# Substitutions in a minibinder against a DUF6504 protein

The target was a DUF6504 domain-containing protein from a Bacillota bacterium.

Target sequence: MTHRVNAPIRVICRGKQPVAFSWGGRLYTIVQVIDSWKEMGEWWEKAPEITVYQVMTDDQGLYELHYQAVGRWILYKIYD

Starting binder: GPVSDAAIDRVFDAYVSDVFSRRMIRRELGVHSGADMARVFRETRRLDRAGRNARARFRDFVRRLLREAQ

Computed backbone of the complex, before any changes:
């Protein structure tokens, strides 16, 4: 069973690199960006390009975050 | 005992089926360090994207990783 959340979150960055996010009243410190890539939106839906970040937190949690345009971030998936 | 090919395949298949988790990596592969967990996570994605011989290549990767951890 996947743990898709698809919830808006606040992300703290150093430069363009995410270093922490808050969700559910808790702060998650990112210790590693495991991988990152861009996904193109579908032209017929006018969906914007997103940047995907797969991250590990200091409690060894694994998460997928999506950066949308204009500073909008989504917690997309938890790999528990 | 040594990790079976079946256990390694189950981890790869879990990623493909979007049910991949850190608990599964620990349980099936005996990988506990954050650094090795991250390497498994990244390599699984890389091989899934590459497609060709992905399972055999993933088995080779996992076996190498576990030998290095000894």
């Amino acid at each position: 069973m996947t743990h898709r959340v698809n919830a808006p979150i606040r992300v703290i960055c150093r430069g363009k690199q995410p270093v922490a996010f808050s969700w559910g009243g808790r702060l998650y410190t990112i210790v590693q960006v495991i991988d990152s890539w861009k996904e193109m939106g579908e032209w017929w839906e006018k969906a914007p390009e997103i940047t995907v970040y797969q991250v590990m937190t200091d409690d060894q949690g694994l998460y997928e975050l999506h950066y949308q345009a204009v500073g909008r971030w989504i917690l997309y998936k938890i790999y528990d | 005992g040594p990790v079976s090919d079946a256990a390694i395949d189950r981890v790869f298949d879990a990623y493909v089926s979007d049910v991949f988790s850190r608990r599964m990596i620990r349980r099936e592969l005996g990988v506990h360090s954050g650094a090795d967990m991250a390497r498994v996570f990244r390599e699984t994605r890389r091989l899934d994207r590459a497609g060709r011989n992905a399972r055999a290549r993933f088995r080779d990767f996992v076996r190498r990783l576990l030998r290095e951890a000894q």

All structures and binding effects described here came from computation rather than measurement.

## Trial 1: A38L

The binder's Ala38, in helix 3, rested against the target's Ile34. Changing it to leucine gave a poorer predicted binder than the starting design, which remained the parent sequence. The variant could not be placed reliably on the target, perhaps because leucine needed more room than this spot offered.

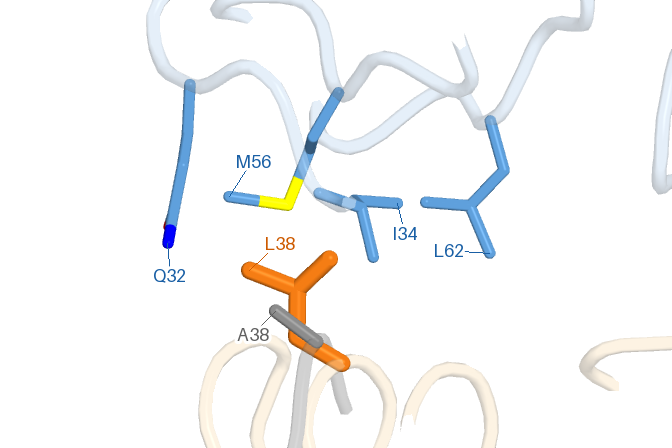
A38L is shown near the target's Gln32, Ile34, Met56 and Leu62, with the old side chain gray, the new one orange and target residues blue. Throughout, dashed lines are the polar contacts of just the one model drawn; a bond that most other predictions lack is treated as absent in the text.

## Trial 2: R42M

Arg42, also in the binder's helix 3, lay against the target's Ile34, hydrogen-bonded to its backbone and formed a salt bridge with Asp35. With methionine there, the design was a poorer predicted binder and was set aside. Its position on the target was uncertain. Methionine preserves a long, flexible chain but lacks a polar tip, which may have mattered beside Asp35.

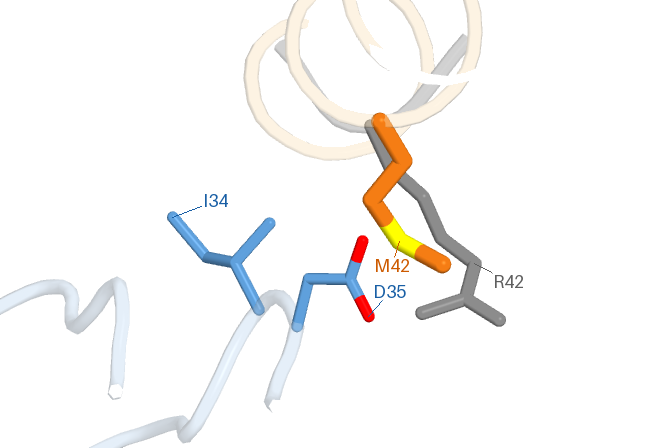
R42M is shown with the target's Ile34 and Asp35.

## Trial 3: R23A

In helix 2, the binder's Arg23 met the target's terminal Asp80 through packing, a salt bridge and a hydrogen bond to its backbone. Trimming it to alanine made an equally good predicted binder, more or less, and the parent sequence stayed. Ala23 had no consistent target contact, while the binder's Arg22 gained one with Gln60. The salt bridge was apparently dispensable, as solvent-exposed ones often are.

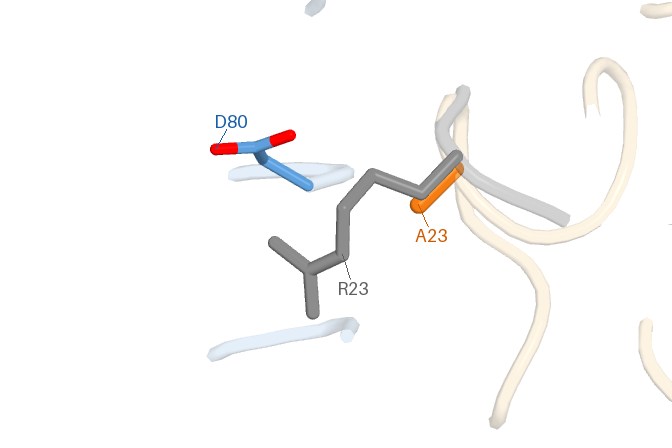
R23A is shown with the target's Asp80.

## Trial 4: P2A and V19D

Both substitutions fell in binder loops, where Pro2 had no lasting target contact and Val19 leaned on the target's Met1. The result was a comparable predicted binder, and neither change was kept. Ala2 also stayed clear, Asp19 only grazed Met1 and Thr2, and the binder's Arg23 lost its hydrogen bond to Asp80's backbone. Valine's hydrophobic contact seemed to contribute little.

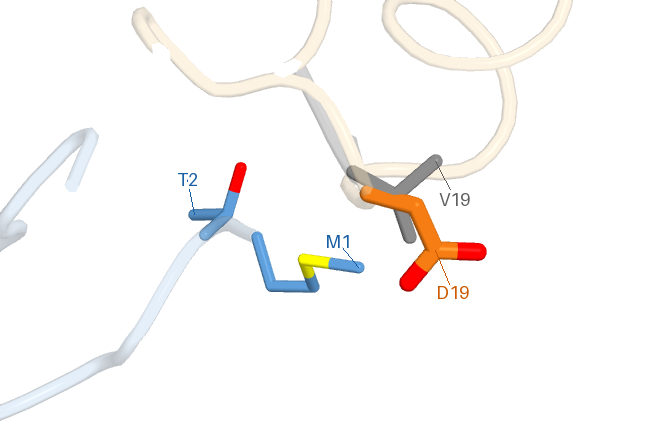
V19D is shown with the target's Met1 and Thr2.

## Trial 5: F41L

Phe41 extended from the binder's helix 3 to the target's Ile34, Gln54, Leu62 and Tyr79. Leucine in its place produced a far better predicted binder, which became the parent sequence.

Leu41 touched just Gln54 and Tyr79, but contacts shifted elsewhere. The binder's Phe20 settled against Tyr79, and its Arg22 left Asp80 to lie against Gln60 and hydrogen-bond to that residue's backbone. The binder's Arg23 and Arg26 gave up hydrogen bonds to Asp80 and Gln60, respectively. A smaller hydrophobic side chain may have let the whole binder seat more favorably.

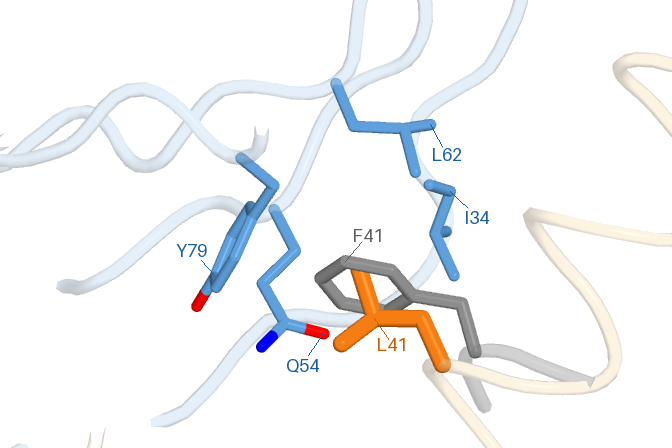
F41L is shown with the target's Ile34, Gln54, Leu62 and Tyr79.

## Trial 6: M37R and L41M

In the binder's helix 3, Met37 now only brushed the target's Gln60 and Leu62, while Leu41 sat against Gln54 and Tyr79. Changing them to arginine and methionine, respectively, made a far poorer predicted binder, so both were dropped. No dependable binding arrangement emerged. A charge near Leu62 or the loss of leucine's branched shape could have been responsible, but the trial did not separate them.

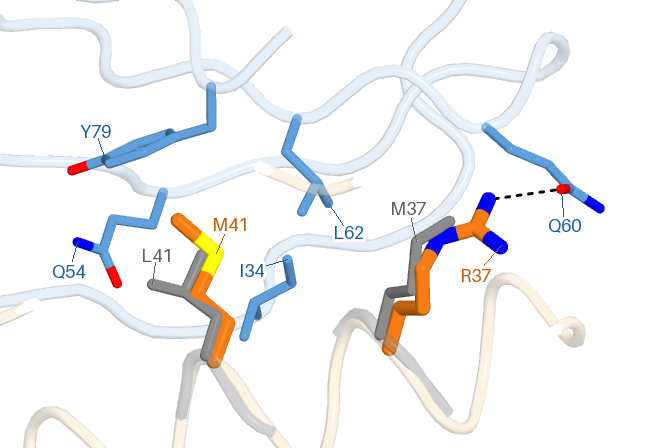
L41M and M37R are shown with the target's Ile34, Gln54, Gln60, Leu62 and Tyr79.

## Trial 7: R23K and L41A

The binder's Arg23 shared a backbone-to-backbone hydrogen bond with the target's Asp80, and its Leu41 contacted Gln54 and Tyr79. A far poorer predicted binder resulted from putting lysine at 23 and alanine at 41, and the pair was discarded. The modelled complex was unreliable. Since position 23 had tolerated alanine earlier, a gap left by removing leucine was the likelier cause, though L41A was not tested alone.

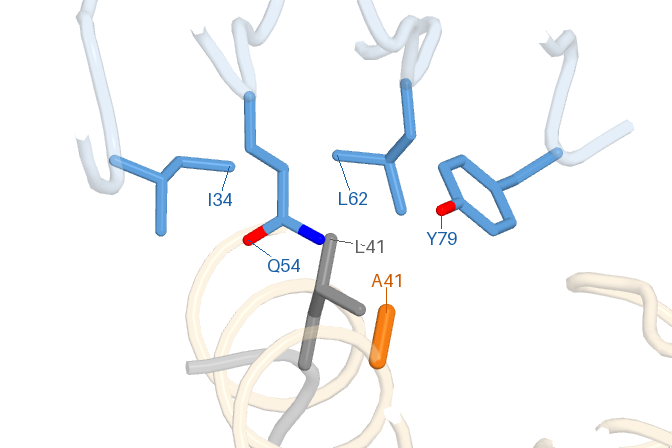
L41A is shown with the target's Ile34, Gln54, Leu62 and Tyr79.

## Trial 8: R22W

Arg22, in the binder's helix 2, ran along the target's Gln60, Gly61 and Leu62. It hydrogen-bonded to Gln60's backbone, and its own backbone bonded to that of Tyr79. The tryptophan variant was a far poorer predicted binder and went no further. It found no well-defined position on the target, plausibly because a broad, rigid ring could not copy arginine's slender reach to the backbone.

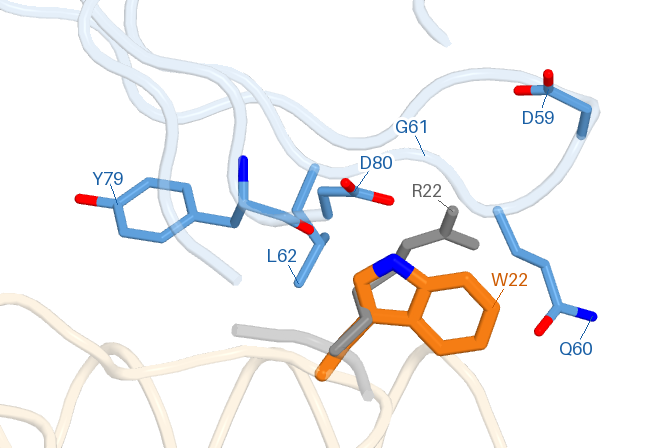
R22W is shown with the target's Asp59 through Leu62, Tyr79 and Asp80.

## Trial 9: M37W

The binder's Met37, in faint contact with the target's Gln60 and Leu62, became tryptophan. This was neither a better nor a poorer predicted binder to any clear degree, so methionine stayed. The new ring lay against Gln60, and the binder's Arg23 and Arg42 gained packing with Asp80 and Asp35, respectively. There seemed to be room for bulk here, but little reward for it.

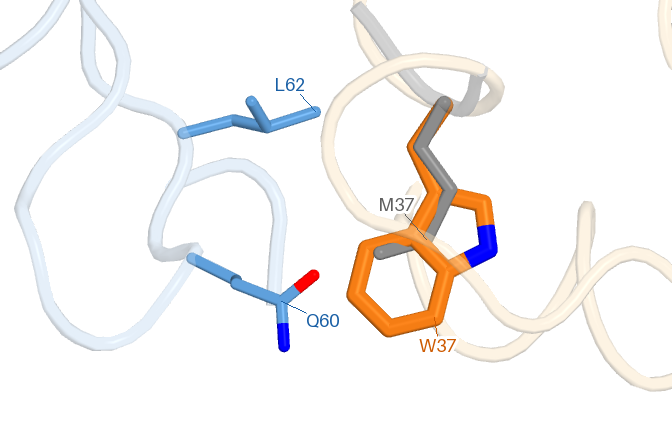
The binder's M37W is shown with the target's Gln60 and Leu62.

## Trial 10: I25L

Ile25, in the binder's helix 2, made no persistent contact with the target. Swapping it for leucine yielded a better predicted binder and a new parent sequence. Leu25 did not engage the target either, and the binder's Arg22 stopped packing against Gln60, so the contacts did not explain the gain. Leucine generally suits helices better than isoleucine, and it may have steadied the one carrying Arg22.

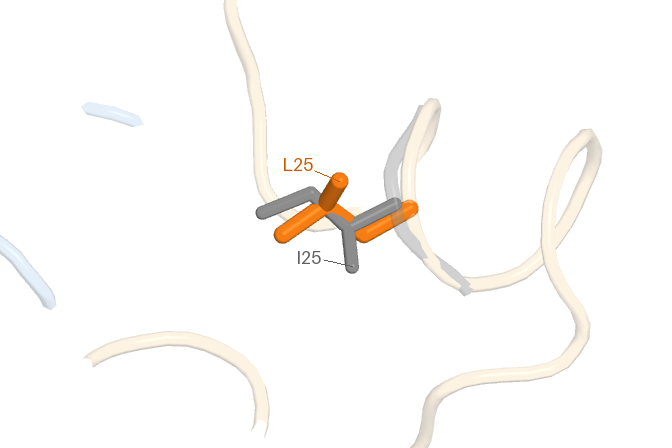
I25L is shown with no target residue close enough to be drawn.

## Trial 11: R22W

In this parent sequence, the binder's Arg22 hydrogen-bonded to the backbones of the target's Gln60 and Tyr79 and lay against Gly61 and Leu62. Tryptophan here again made a far poorer predicted binder, and arginine was retained. With no trustworthy placement in either background, the problem probably lay in exchanging a flexible hydrogen-bond donor for a bulky ring.

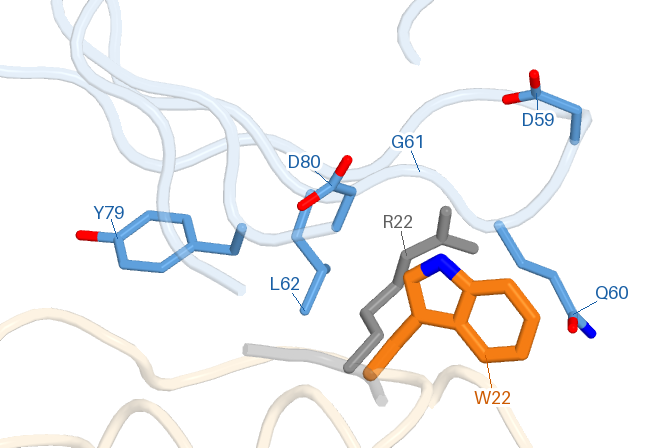
R22W is shown with the target's Asp59 through Leu62, Tyr79 and Asp80.

## Trial 12: F20Q

From the binder loop before helix 2, Phe20 pressed against the target's Tyr79 and used its backbone to hydrogen-bond to Thr2. Glutamine turned the design into a far poorer predicted binder and was rejected. Gln20 scarcely reached Tyr79. The binder's Asp18, Arg22 and Leu41 gained packing with Lys77, Tyr79 and Leu62, respectively, while its Arg42 lost packing with Ile34. These shifts apparently could not replace an aromatic partner for Tyr79.

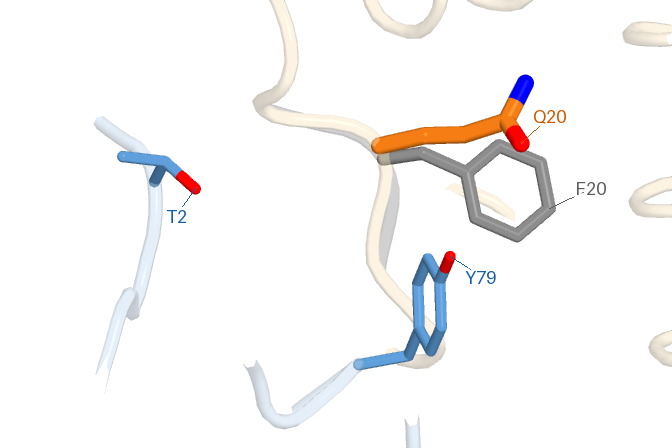
F20Q is shown with the target's Thr2 and Tyr79.

## Trial 13: V19N and R42Y

The binder's Val19 only skimmed the target's Thr2, while its Arg42 lay against Ile34 and hydrogen-bonded to that residue's backbone. With asparagine at 19 and tyrosine at 42, the design was a better predicted binder, and both substitutions entered the parent sequence.

Asn19 lightly touched Met1 and Thr2, and Tyr42 covered Ile34 and Asp35. Like arginine, and unlike methionine, tyrosine offers a flat surface and a polar end, which may suit these hydrophobic and acidic neighbors. Neither substitution was tested alone, so the credit could not be assigned.

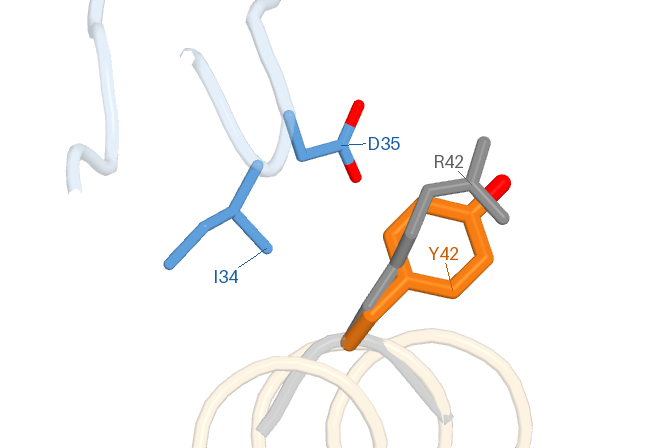
R42Y is shown with the target's Ile34 and Asp35.

## Trial 14: R45V

Farther along the binder's helix 3, Arg45 formed a salt bridge with the target's Asp35 and rested on the target's Trp37. Valine there gave a poorer predicted binder and was not adopted. Val45 still touched the tryptophan, and the binder's Arg49 stepped in to contact both target residues, but its Arg22 lost the hydrogen bond to Tyr79's backbone. The stand-in arginine may have been less well placed, and valine also tends to fit helices poorly.

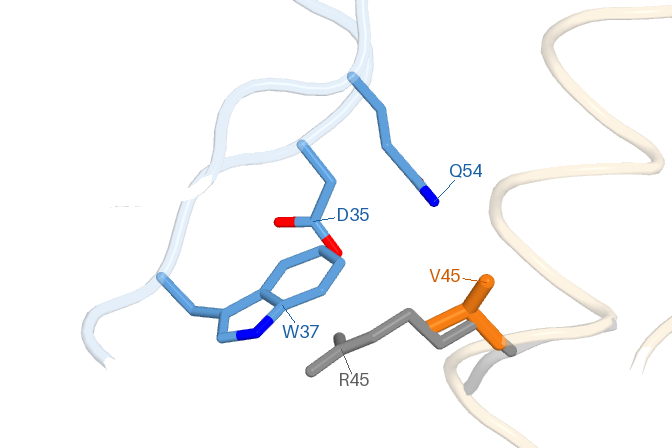
R45V is shown with the target's Asp35, Trp37 and Gln54.

## Trial 15: N19H

Asn19, in the binder loop, had only glancing contact with the target's Met1 and Thr2. Histidine made a similar predicted binder, leaving the parent sequence unchanged. His19 touched the same residues just as lightly, suggesting that this side chain sat too far out to matter much.

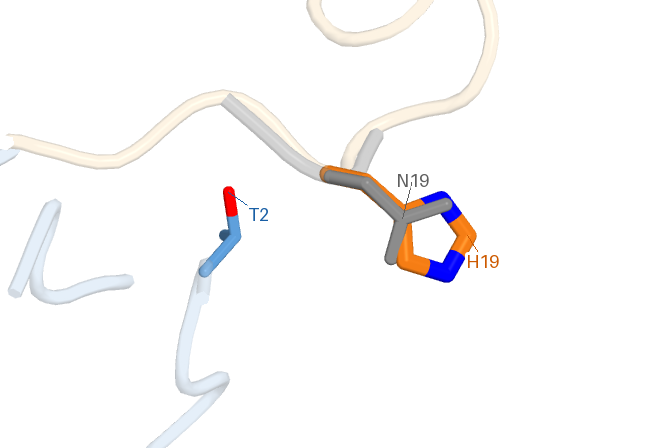
N19H is shown with the target's Thr2.

## Trial 16: G34A and A38Q

In the binder's helix 3, the backbone of Gly34 hydrogen-bonded to the target's Gln60, and Ala38 rested on the target's Ile34. Enlarging them to alanine and glutamine, respectively, produced a far poorer predicted binder, and neither was carried forward.

Ala34 contacted Met56 and Gln60, while Gln38 kept the isoleucine contact and hydrogen-bonded to Gln32. However, the binder's Arg22 lost its backbone-to-backbone bond with Tyr79. Added bulk may have pushed the binder out of position, consistent with A38L, although either substitution could have been responsible.

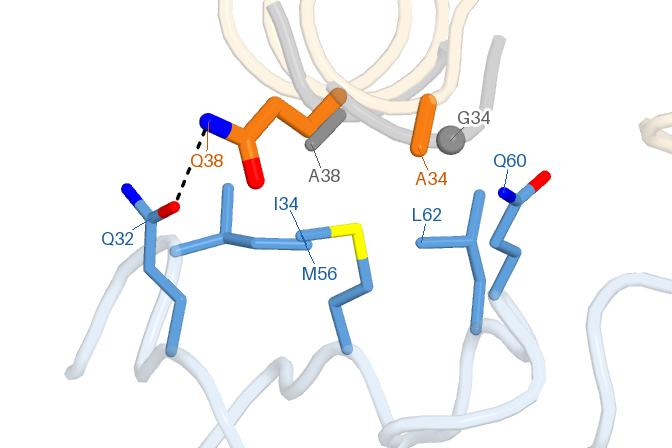
A38Q and G34A are shown with the target's Gln32, Ile34, Met56, Gln60 and Leu62.

## Trial 17: S21W

Ser21, in the binder loop, nestled against the target's Met1 and Asp80 and hydrogen-bonded to Met1's backbone. The design with tryptophan there was a far poorer predicted binder, so serine stayed. Trp21 reached Leu62 and Tyr79, and the binder's Arg22 gained packing with Tyr79 and Asp80. Meanwhile, the binder's Asp18 and Phe20 lost their backbone hydrogen bonds to Thr2, and Phe20 came off Tyr79. The large ring appeared to dislodge the loop.

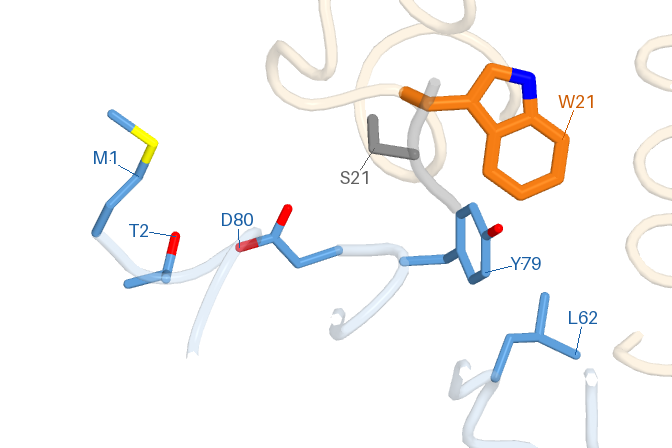
S21W is shown with the target's Met1, Thr2, Leu62, Tyr79 and Asp80.

## Trial 18: R22H

The binder's Arg22 touched the target's Leu62, hydrogen-bonded to the backbones of Gln60 and Tyr79, and also bonded to Tyr79 through its own backbone. A poorer predicted binder came from substituting histidine, which was not kept. His22 contacted Gly61, Leu62 and Asp80 and preserved the Gln60 and backbone-to-backbone bonds, but lost the side-chain bond to Tyr79. Its short ring probably could not span both backbone sites.

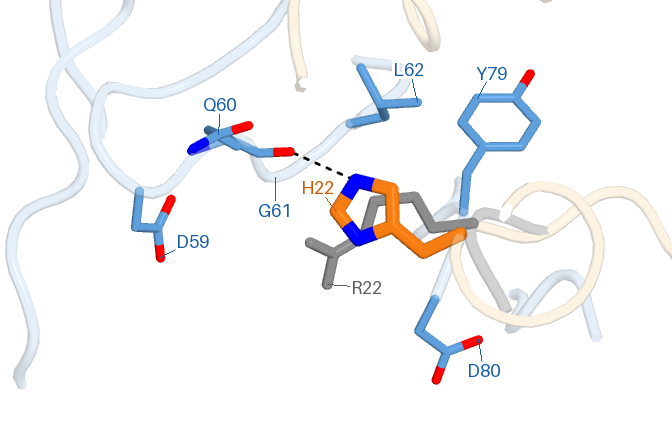
R22H is shown with the target's Asp59 through Leu62, Tyr79 and Asp80.

## Trial 19: S21N

The binder's Ser21, which touched the target's Met1 and Asp80 and hydrogen-bonded to Met1's backbone, became asparagine. The variant was about as good a predicted binder as the parent sequence and did not replace it. Asn21 lay against Tyr79 and Asp80, and the binder's Arg23 gained packing and a hydrogen bond to Asp80's backbone. A small polar residue seemed acceptable even without the Met1 bond.

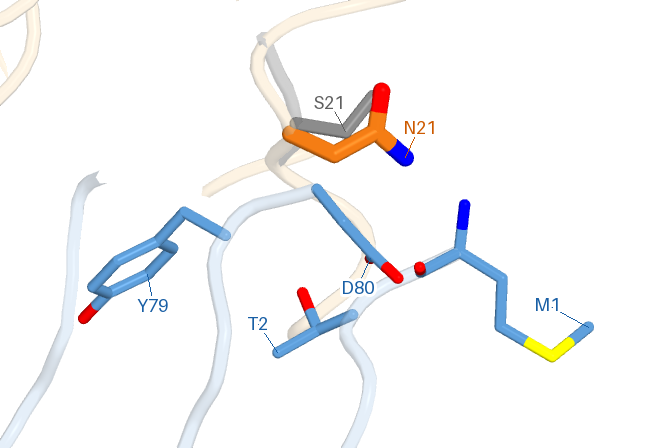
S21N is shown with the target's Met1, Thr2, Tyr79 and Asp80.

## The final design

The best design combined V19N, I25L, F41L and R42Y. It was a far better predicted binder than the starting design, with a confidently modelled interface.

Final binder: GPVSDAAIDRVFDAYVSDNFSRRMLRRELGVHSGADMARVLYETRRLDRAGRNARARFRDFVRRLLREAQ

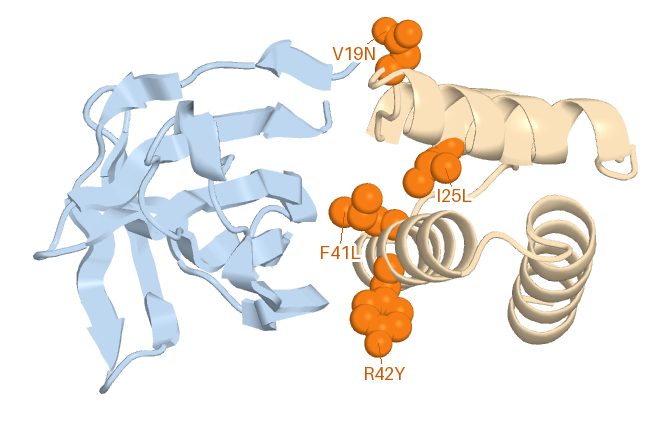
The final complex is shown with the target pale blue, the binder pale orange and side chains that differ from the start as orange spheres.

## What this target wants from a binder

The predictions favor a binder loop held against the target's N-terminus and Tyr79. In the final design, the binder's Asp18 and Phe20 made backbone hydrogen bonds to Thr2, and Asp18 formed salt bridges with Arg4 and Lys77, though it was never varied. Binder position 20 favors an aromatic ring against Tyr79, position 21 a small polar residue, and position 22 arginine to reach the backbones of Gln60 and Tyr79. Leucine is preferred over isoleucine at 25, away from the target.

Along the binder's helix 3, they favor keeping Gly34 and Ala38 small, with leucine at 41 against the target's Gln54 and Tyr79. Tyrosine at 42, introduced alongside Asn19, appears to suit the target's Ile34 and Asp35, while arginine at 45 serves its Asp35 and Trp37. Binder positions 19, 23 and 37 tolerated some change.

The predictions argue against tryptophan at binder positions 21 and 22, histidine at 22, glutamine at 20, extra bulk at 38, methionine at 42 and valine at 45. Overall, they favor side chains that leave the backbone hydrogen bonds and the packing around Tyr79 intact over those that simply add contacts.